Scientist: The target is an SprT-like domain-containing protein: MIGERKKKEIKSMIRDYKRLLNLGEYRITSRFKTTREDNDLKGCYALVYVDNPNKNIYLRFSTWDSIKMNRRELRKLVLHELLHSFFWELSDLFSATIDKCKITHRQKELLKDKYDNMENRKIGQLRKIIIKLERQRAKRIIKEG

The starting minibinder is: GRFLVARSLKDGSPSKLIKRDDRIFARYSKRVKGKKVSAELEFPADTGLSISEMFDAVAEELS

Here is the predicted structure of the unmutated complex.
Amino acid sequence: MIGERKKKEIKSMIRDYKRLLNLGEYRITSRFKTTREDNDLKGCYALVYVDNPNKNIYLRFSTWDSIKMNRRELRKLVLHELLHSFFWELSDLFSATIDKCKITHRQKELLKDKYDNMENRKIGQLRKIIIKLERQRAKRIIKEG
Amino acid sequence: GRFLVARSLKDGSPSKLIKRDDRIFARYSKRVKGKKVSAELEFPADTGLSISEMFDAVAEELS
């Protein structure tokens, strides 16, 4: 079972990144489940569910994987899940637009695939930038203190 | 309503589900010998299948 210290750490990361990503309009909740308790986590580190009409974001983390992760790994995971939420509306708009286009099924699949590749690349790039900026800020604080 | 589900799979494969209106669209992609292979399945919103079951069906389509 995941310890209370690690749960508190993850919730703190979620609070910090909620502010950084300007997700203040959303209520963000987190749960920690084994794959026995939640079959939807089978083969996954985590899952995000964005309910945009009600402005809710639900994060579910794998208990066994989370207990093994250090702070750096957990930060990457939390940030990655919240960045999916950040791209929610664009992903939905693109998919709906493509579905209405008068093109073949194969062409729709190709375009959706290209979009998914781009979104994943941008999530990775943004995650790296955010982490780099956090490290630079920490270095400045230490130097000035 | 509308919702999105995204999973962080251990093998790094992208996995995403979007519900629009009365339809659910589940996508799964993986790399095979450096090339991306993907599939999407559509389900009625009242399908009764869990998120895991829908993604399993998509993964089977890729097999």

Every structure and shift in binding here is a prediction, not a measurement.

What do the binder substitutions Phe3His and Ser8Thr, both in strand 1, do in the first round?

Colleague: Predicted affinity is lower, so the starting design remains the baseline, our best so far. There, Phe3 rests against target Tyr49, while Ser8 pairs with the backbone of target Tyr45 and Ala46 and hydrogen-bonds to Glu81. The variant has no reliable pose, and neither substitution can be blamed alone.

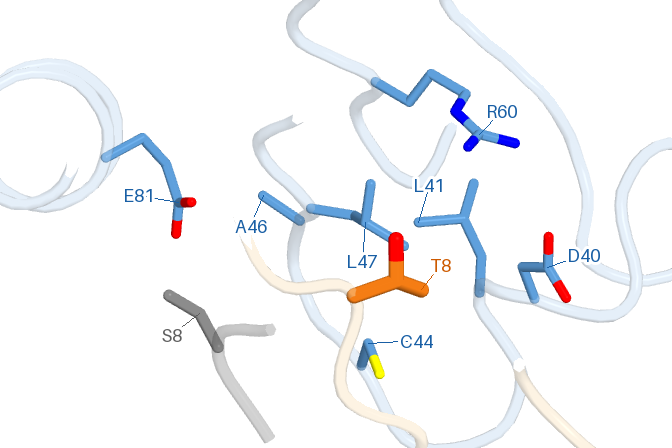
Ser8Thr overlaid on the baseline pose, with the old side chain gray, the new one orange, and target residues including Ala46 and Glu81 blue. Only one of the repeated predictions is pictured each time, with dashes for its possible hydrogen bonds; the discussion ignores those that don't recur across predictions.

Scientist: What about Ser8Pro alone?

Colleague: It lowers predicted affinity, and the binder cannot be placed with confidence. Proline lacks an amide hydrogen and constrains the backbone, so it probably disrupts the pairing with target Tyr45 and Ala46. It also has no hydroxyl to offer target Glu81.

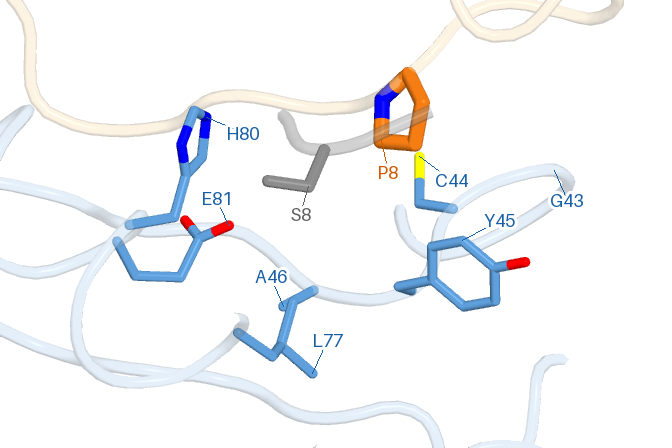
Ser8Pro overlaid on the baseline pose, near target Tyr45, Ala46 and Glu81.

Scientist: And Phe3Leu, with Glu40Arg in strand 4 and Ser52Asp in the helix?

Colleague: Predicted affinity is lower, with no dependable pose. In the baseline, Phe3 contacts target Tyr49, Glu40 forms a salt bridge with target Lys112, and Ser52 hydrogen-bonds to target Asn39 and Asp40. Both new charges could meet like charges, but their effects aren't separated from losing the ring.

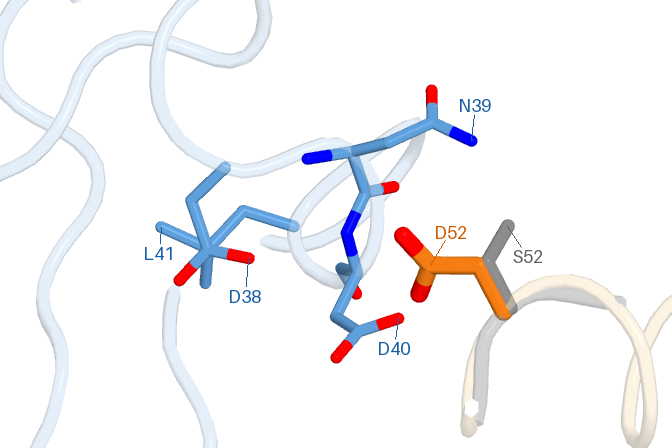
Ser52Asp overlaid on the baseline pose, near target Asn39 and Asp40.

Scientist: How does Leu9Tyr, at the end of strand 1, fare?

Colleague: Predicted affinity is essentially unchanged, so Leu9 stays. Either side chain lies against target Cys44, suggesting the ring adds little. Elsewhere, binder Arg7 and Ser38 gain hydrogen bonds, while Ser52 loses its bond to target Asn39.

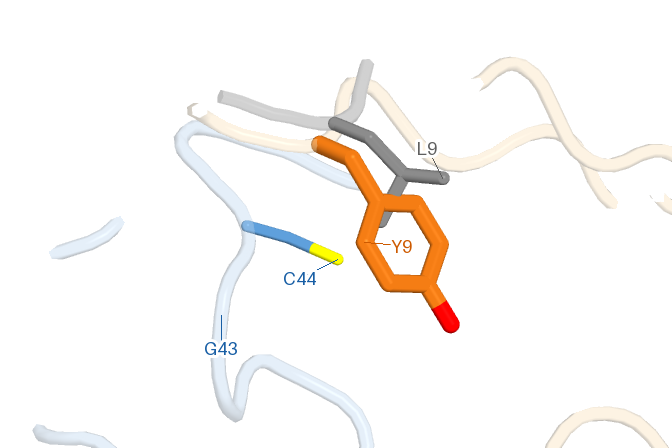
Leu9Tyr beside target Gly43 and Cys44.

Scientist: What happens with Leu4Asp and Glu40Ile?

Colleague: The pair has lower predicted affinity and an uncertain pose. Leu4, in strand 1, pairs with the backbone of target Val50 and leans on Trp88. Aspartate probably suits that hydrophobic spot poorly, and isoleucine cannot keep the salt bridge to target Lys112.

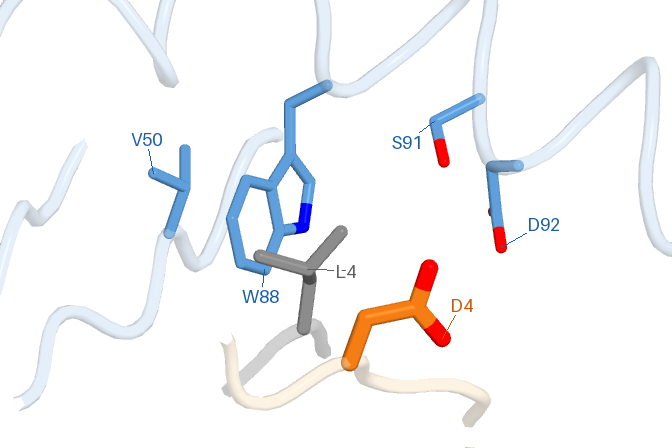
Leu4Asp near target Val50, Trp88 and Asp92.

Scientist: What about Ser50Trp, in the loop before the helix?

Colleague: Predicted affinity comes out lower. Ser50 only grazes target Asp40, and the variant has no trustworthy pose, so the contacts don't explain the result.

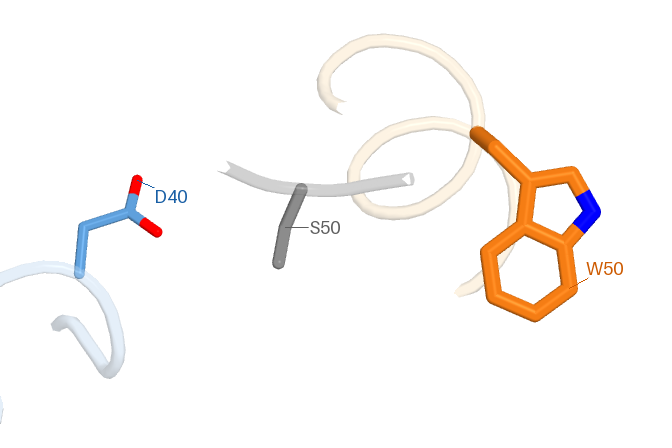
Ser50Trp overlaid on the baseline pose, beside target Asp40.

Scientist: And Ser50Arg at the same spot?

Colleague: That also gives lower predicted affinity. Arginine might seem a natural partner for target Asp40, yet no reliable pose emerges. Both replacements are much larger than serine, so this loop may need a small residue.

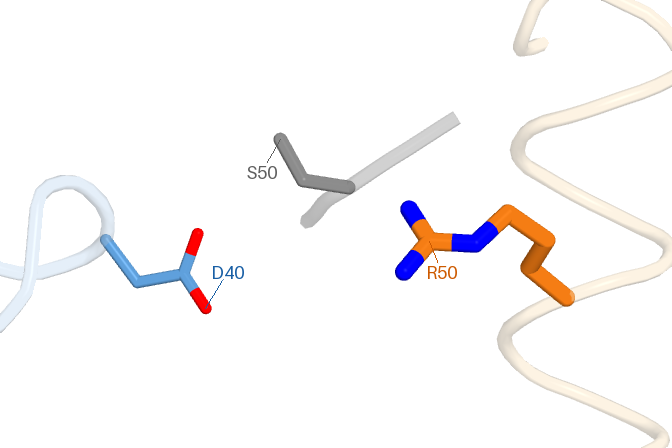
Ser50Arg overlaid on the baseline pose, beside target Asp40.

Scientist: How about Lys10Tyr, in the loop after strand 1, with Ser52Thr?

Colleague: Affinity is predicted to be lower, and the placement is uncertain. Lys10 lies along target Gly43, Cys44 and Tyr45 and forms a salt bridge with Asp65, which tyrosine cannot replace. Threonine keeps a hydroxyl but might crowd target Asn39 and Asp40. Either could be responsible.

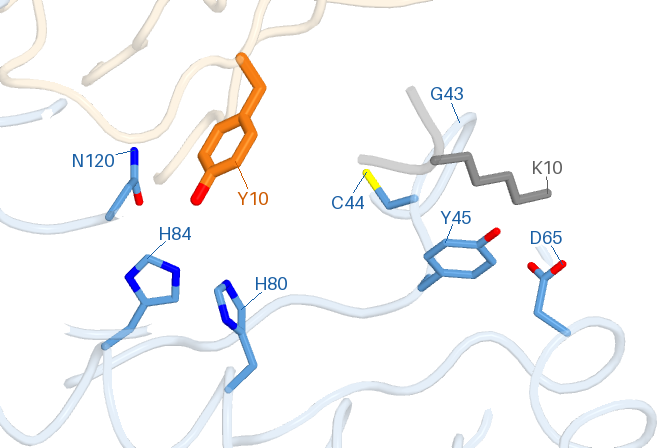
Lys10Tyr overlaid on the baseline pose, near target Gly43, Tyr45 and Asp65.

Scientist: What does Leu4Gln do by itself?

Colleague: It lowers predicted affinity and leaves the pose unresolved. Even an uncharged polar side chain seems a poor replacement for leucine against target Trp88, suggesting that this position needs hydrophobic surface.

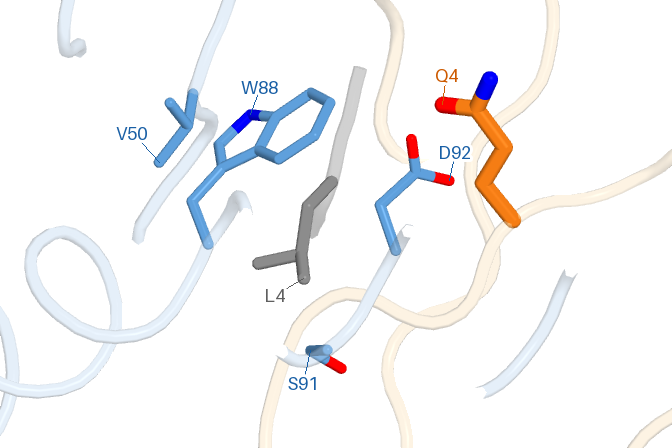
Leu4Gln overlaid on the baseline pose, near target Val50 and Trp88.

Scientist: And Arg27Phe, in strand 3?

Colleague: Predicted affinity is higher, making this the new baseline. Arginine forms salt bridges with target Asp113 and Asp116, whereas phenylalanine packs against those same helix residues. Binder Glu40 also gains a backbone hydrogen bond with target Glu109. Exposed salt bridges compete with water, so covering this surface with a ring may be worth more.

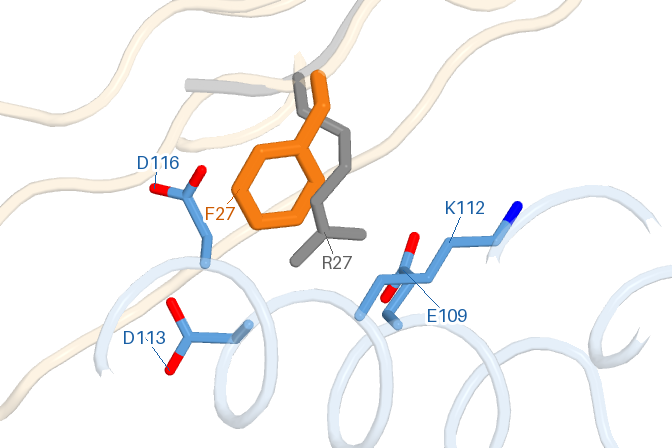
Arg27Phe near target Lys112, Asp113 and Asp116.

Scientist: What comes of combining Leu4Tyr, Ser8Thr and, in strand 4, Ser38Gly?

Colleague: Together they give higher predicted affinity, and all are carried forward. Tyr4 keeps leucine's contacts with target Val50 and Trp88 and reaches His84. Thr8 preserves serine's hydrogen bonds while adding packing against target Tyr45 and His80. Gly38 gives up contact with target Asp113.

The fuller packing plausibly helps, but no substitution is isolated. Ser8Thr also appears in the first round's unfavorable pair, which shows how little a combination says about each member.

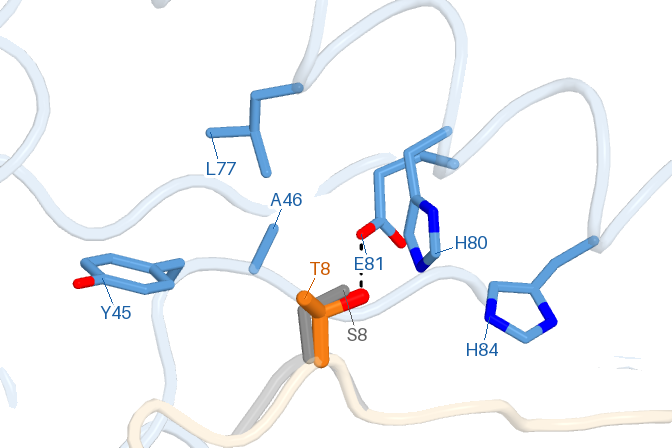
Ser8Thr near target Tyr45, His80 and Glu81.

Scientist: What about Lys16Val, in strand 2, with Ser52His?

Colleague: Predicted affinity is far lower, with no credible pose. Valine cannot reproduce Lys16's hydrogen bond to target Ser91 or its salt bridge to Asp116. Histidine may also be too bulky where Ser52 meets target Asn39 and Asp40.

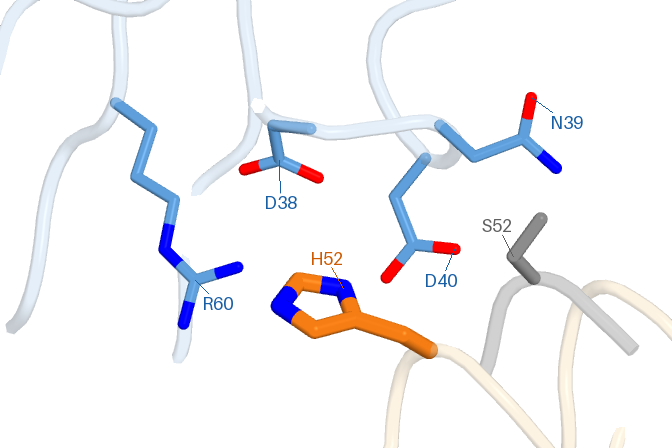
Ser52His near target Asn39, Asp40 and Arg60.

Scientist: And Arg2Trp in strand 1, Lys36Asn in strand 4, and Ser52Lys?

Colleague: This round yields lower predicted affinity. Trp2 retains backbone pairing with target Asn52 and contact with Trp88, but loses the salt bridge to Asp92. Asn36 gives up the salt bridge to target Asp113 and the hydrogen bond to Asn117, and Lys52 loses the hydrogen bond to target Asn39. These polar losses may add up.

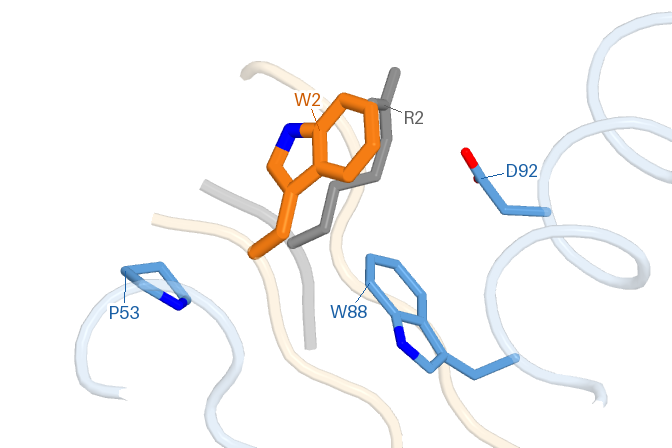
Arg2Trp near target Pro53, Trp88 and Asp92.

Scientist: How does Pro14Thr, in strand 2, fare?

Colleague: Predicted affinity is higher, and Thr14 joins the baseline. Proline simply rests on target Asp116, while threonine keeps that contact and hydrogen-bonds to Asp116 and Asn120. Its hydrogen-bond donors probably suit this polar patch, and threonine is generally more comfortable in a strand.

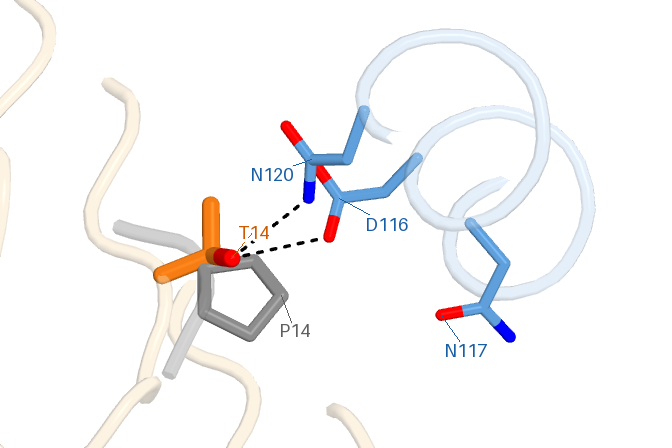
Pro14Thr near target Asp116, Asn117 and Asn120.

Scientist: What happens with Tyr4Ala and Thr8Val?

Colleague: They leave predicted affinity much lower and the pose in doubt. Alanine removes the ring lying against target Val50 and Trp88. Valine resembles threonine in shape but has no hydroxyl for target Glu81. Either loss, or both, could loosen strand 1.

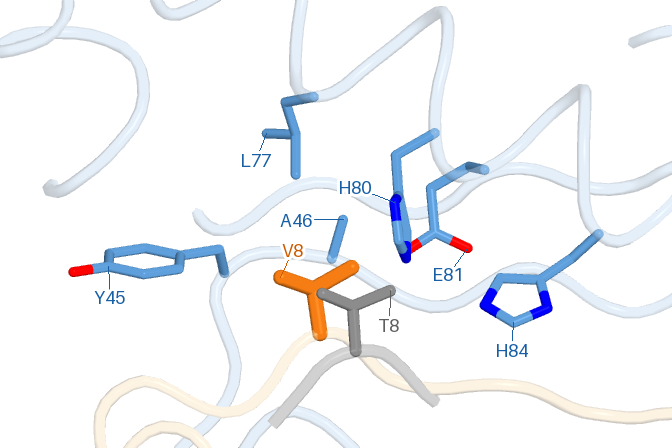
Thr8Val near target Tyr45, His80 and Glu81.

Scientist: And Leu9Met, with Arg20Tyr in strand 2 and Phe25Leu in strand 3?

Colleague: Predicted affinity is far lower, without a reliable placement. Leu9 touches target Cys44, and Phe25 only brushes target Asp99. Arg20 has the most to lose, with salt bridges to target Asp92 and Asp99 and a hydrogen bond to Ser95. That makes it a plausible cause, though the others may contribute.

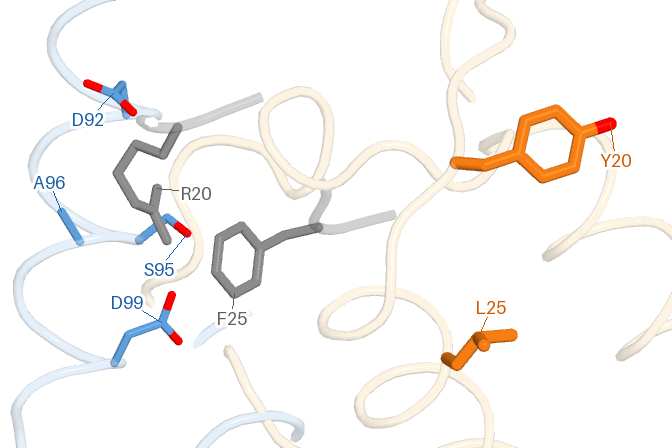
Arg20Tyr and Phe25Leu overlaid on the baseline pose, near target Asp92, Ser95 and Asp99.

Scientist: What about Ile18Phe in strand 2 with Ala39Lys in strand 4?

Colleague: The pair has higher predicted affinity and becomes the baseline. Ile18 contacts target Asp92, while phenylalanine spreads across Ser91, Asp92 and Ser95. Binder position 39 hardly reaches target Glu109 before or after. Broader packing is the visible explanation, but an effect of the added charge can't be excluded.

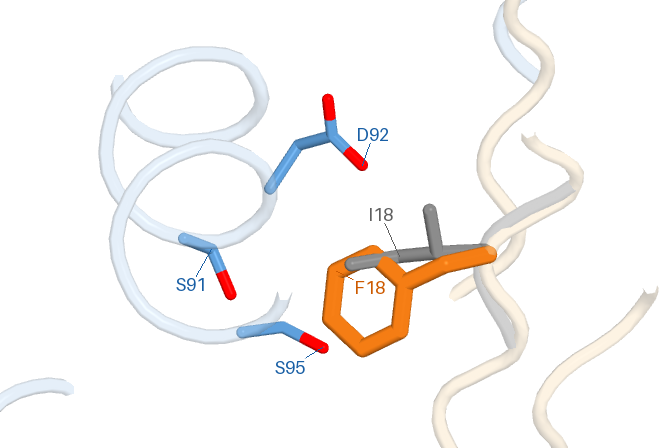
Ile18Phe near target Ser91, Asp92 and Ser95.

Scientist: What does Lys36Arg do?

Colleague: Predicted affinity stays about level, so Lys36 remains. Arginine keeps the salt bridge to target Asp116, adds another to Asp113 and touches Asn117. Meanwhile, binder Thr14 loses its hydrogen bond to target Asn120, so gains and losses may cancel.

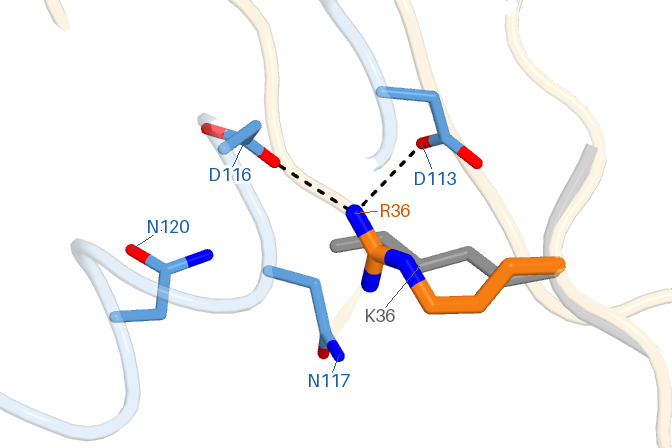
Lys36Arg near target Asp113, Asp116 and Asn117.

Scientist: And Glu40Lys?

Colleague: Predicted affinity is far lower. Glu40 forms a salt bridge with target Lys112 while sitting near the like-charged Asp99. Lysine reverses this, pairing with target Asp99 but facing Lys112. Packing against Lys112 and the backbone hydrogen bond with target Glu109 disappear, as does binder Ser29's bond to target Asp113. The new salt bridge apparently cannot make up for them.

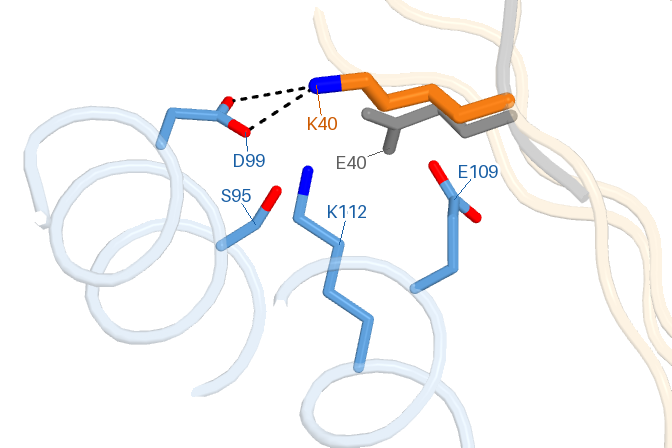
Glu40Lys near target Asp99, Glu109 and Lys112.

Scientist: Which design is best overall?

Colleague: The one carrying Leu4Tyr, Ser8Thr, Pro14Thr, Ile18Phe, Arg27Phe, Ser38Gly and Ala39Lys. Its predicted affinity is far higher than the starting design's, and its interface is modelled with confidence.

Its sequence is: GRFYVARTLKDGSTSKLFKRDDRIFAFYSKRVKGKKVGKELEFPADTGLSISEMFDAVAEELS

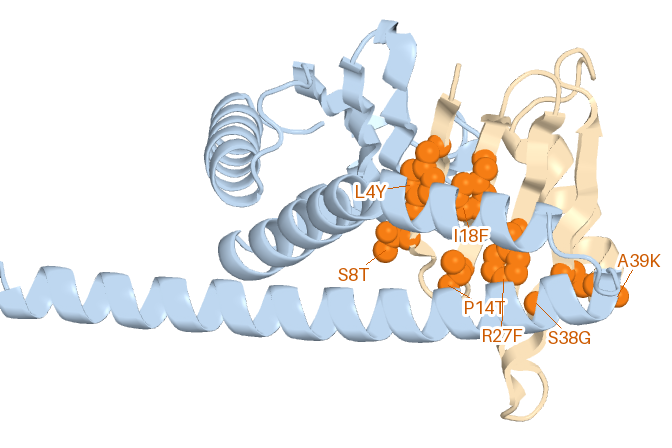
The whole final complex, with the target pale blue, the binder pale orange, and side chains that differ from the start as orange spheres.

Scientist: So what does this target want from a binder?

Colleague: The predictions favor a first strand that pairs, backbone to backbone, with the target's strand from Tyr45 to Val50. On that binder strand, they prefer a large hydrophobic or aromatic side chain at position 4 against target Trp88, and a small hydroxyl-bearing one at position 8 for target Glu81.

Against the target's helices, they favor threonine at binder position 14, phenylalanine at 27 and probably at 18, and glutamate at 40 facing target Lys112. They also support keeping binder Arg2, Lys10, Lys16, Arg20 and a positive charge at 36 opposite the target's aspartates, along with Phe3 and Ser52, although that evidence comes from combined substitutions.

The predictions argue against proline at binder position 8, small or strongly polar residues at 4, bulk at 50 and a positive charge at 40. They also caution against counting on an extra salt bridge, which need not make predicted affinity higher.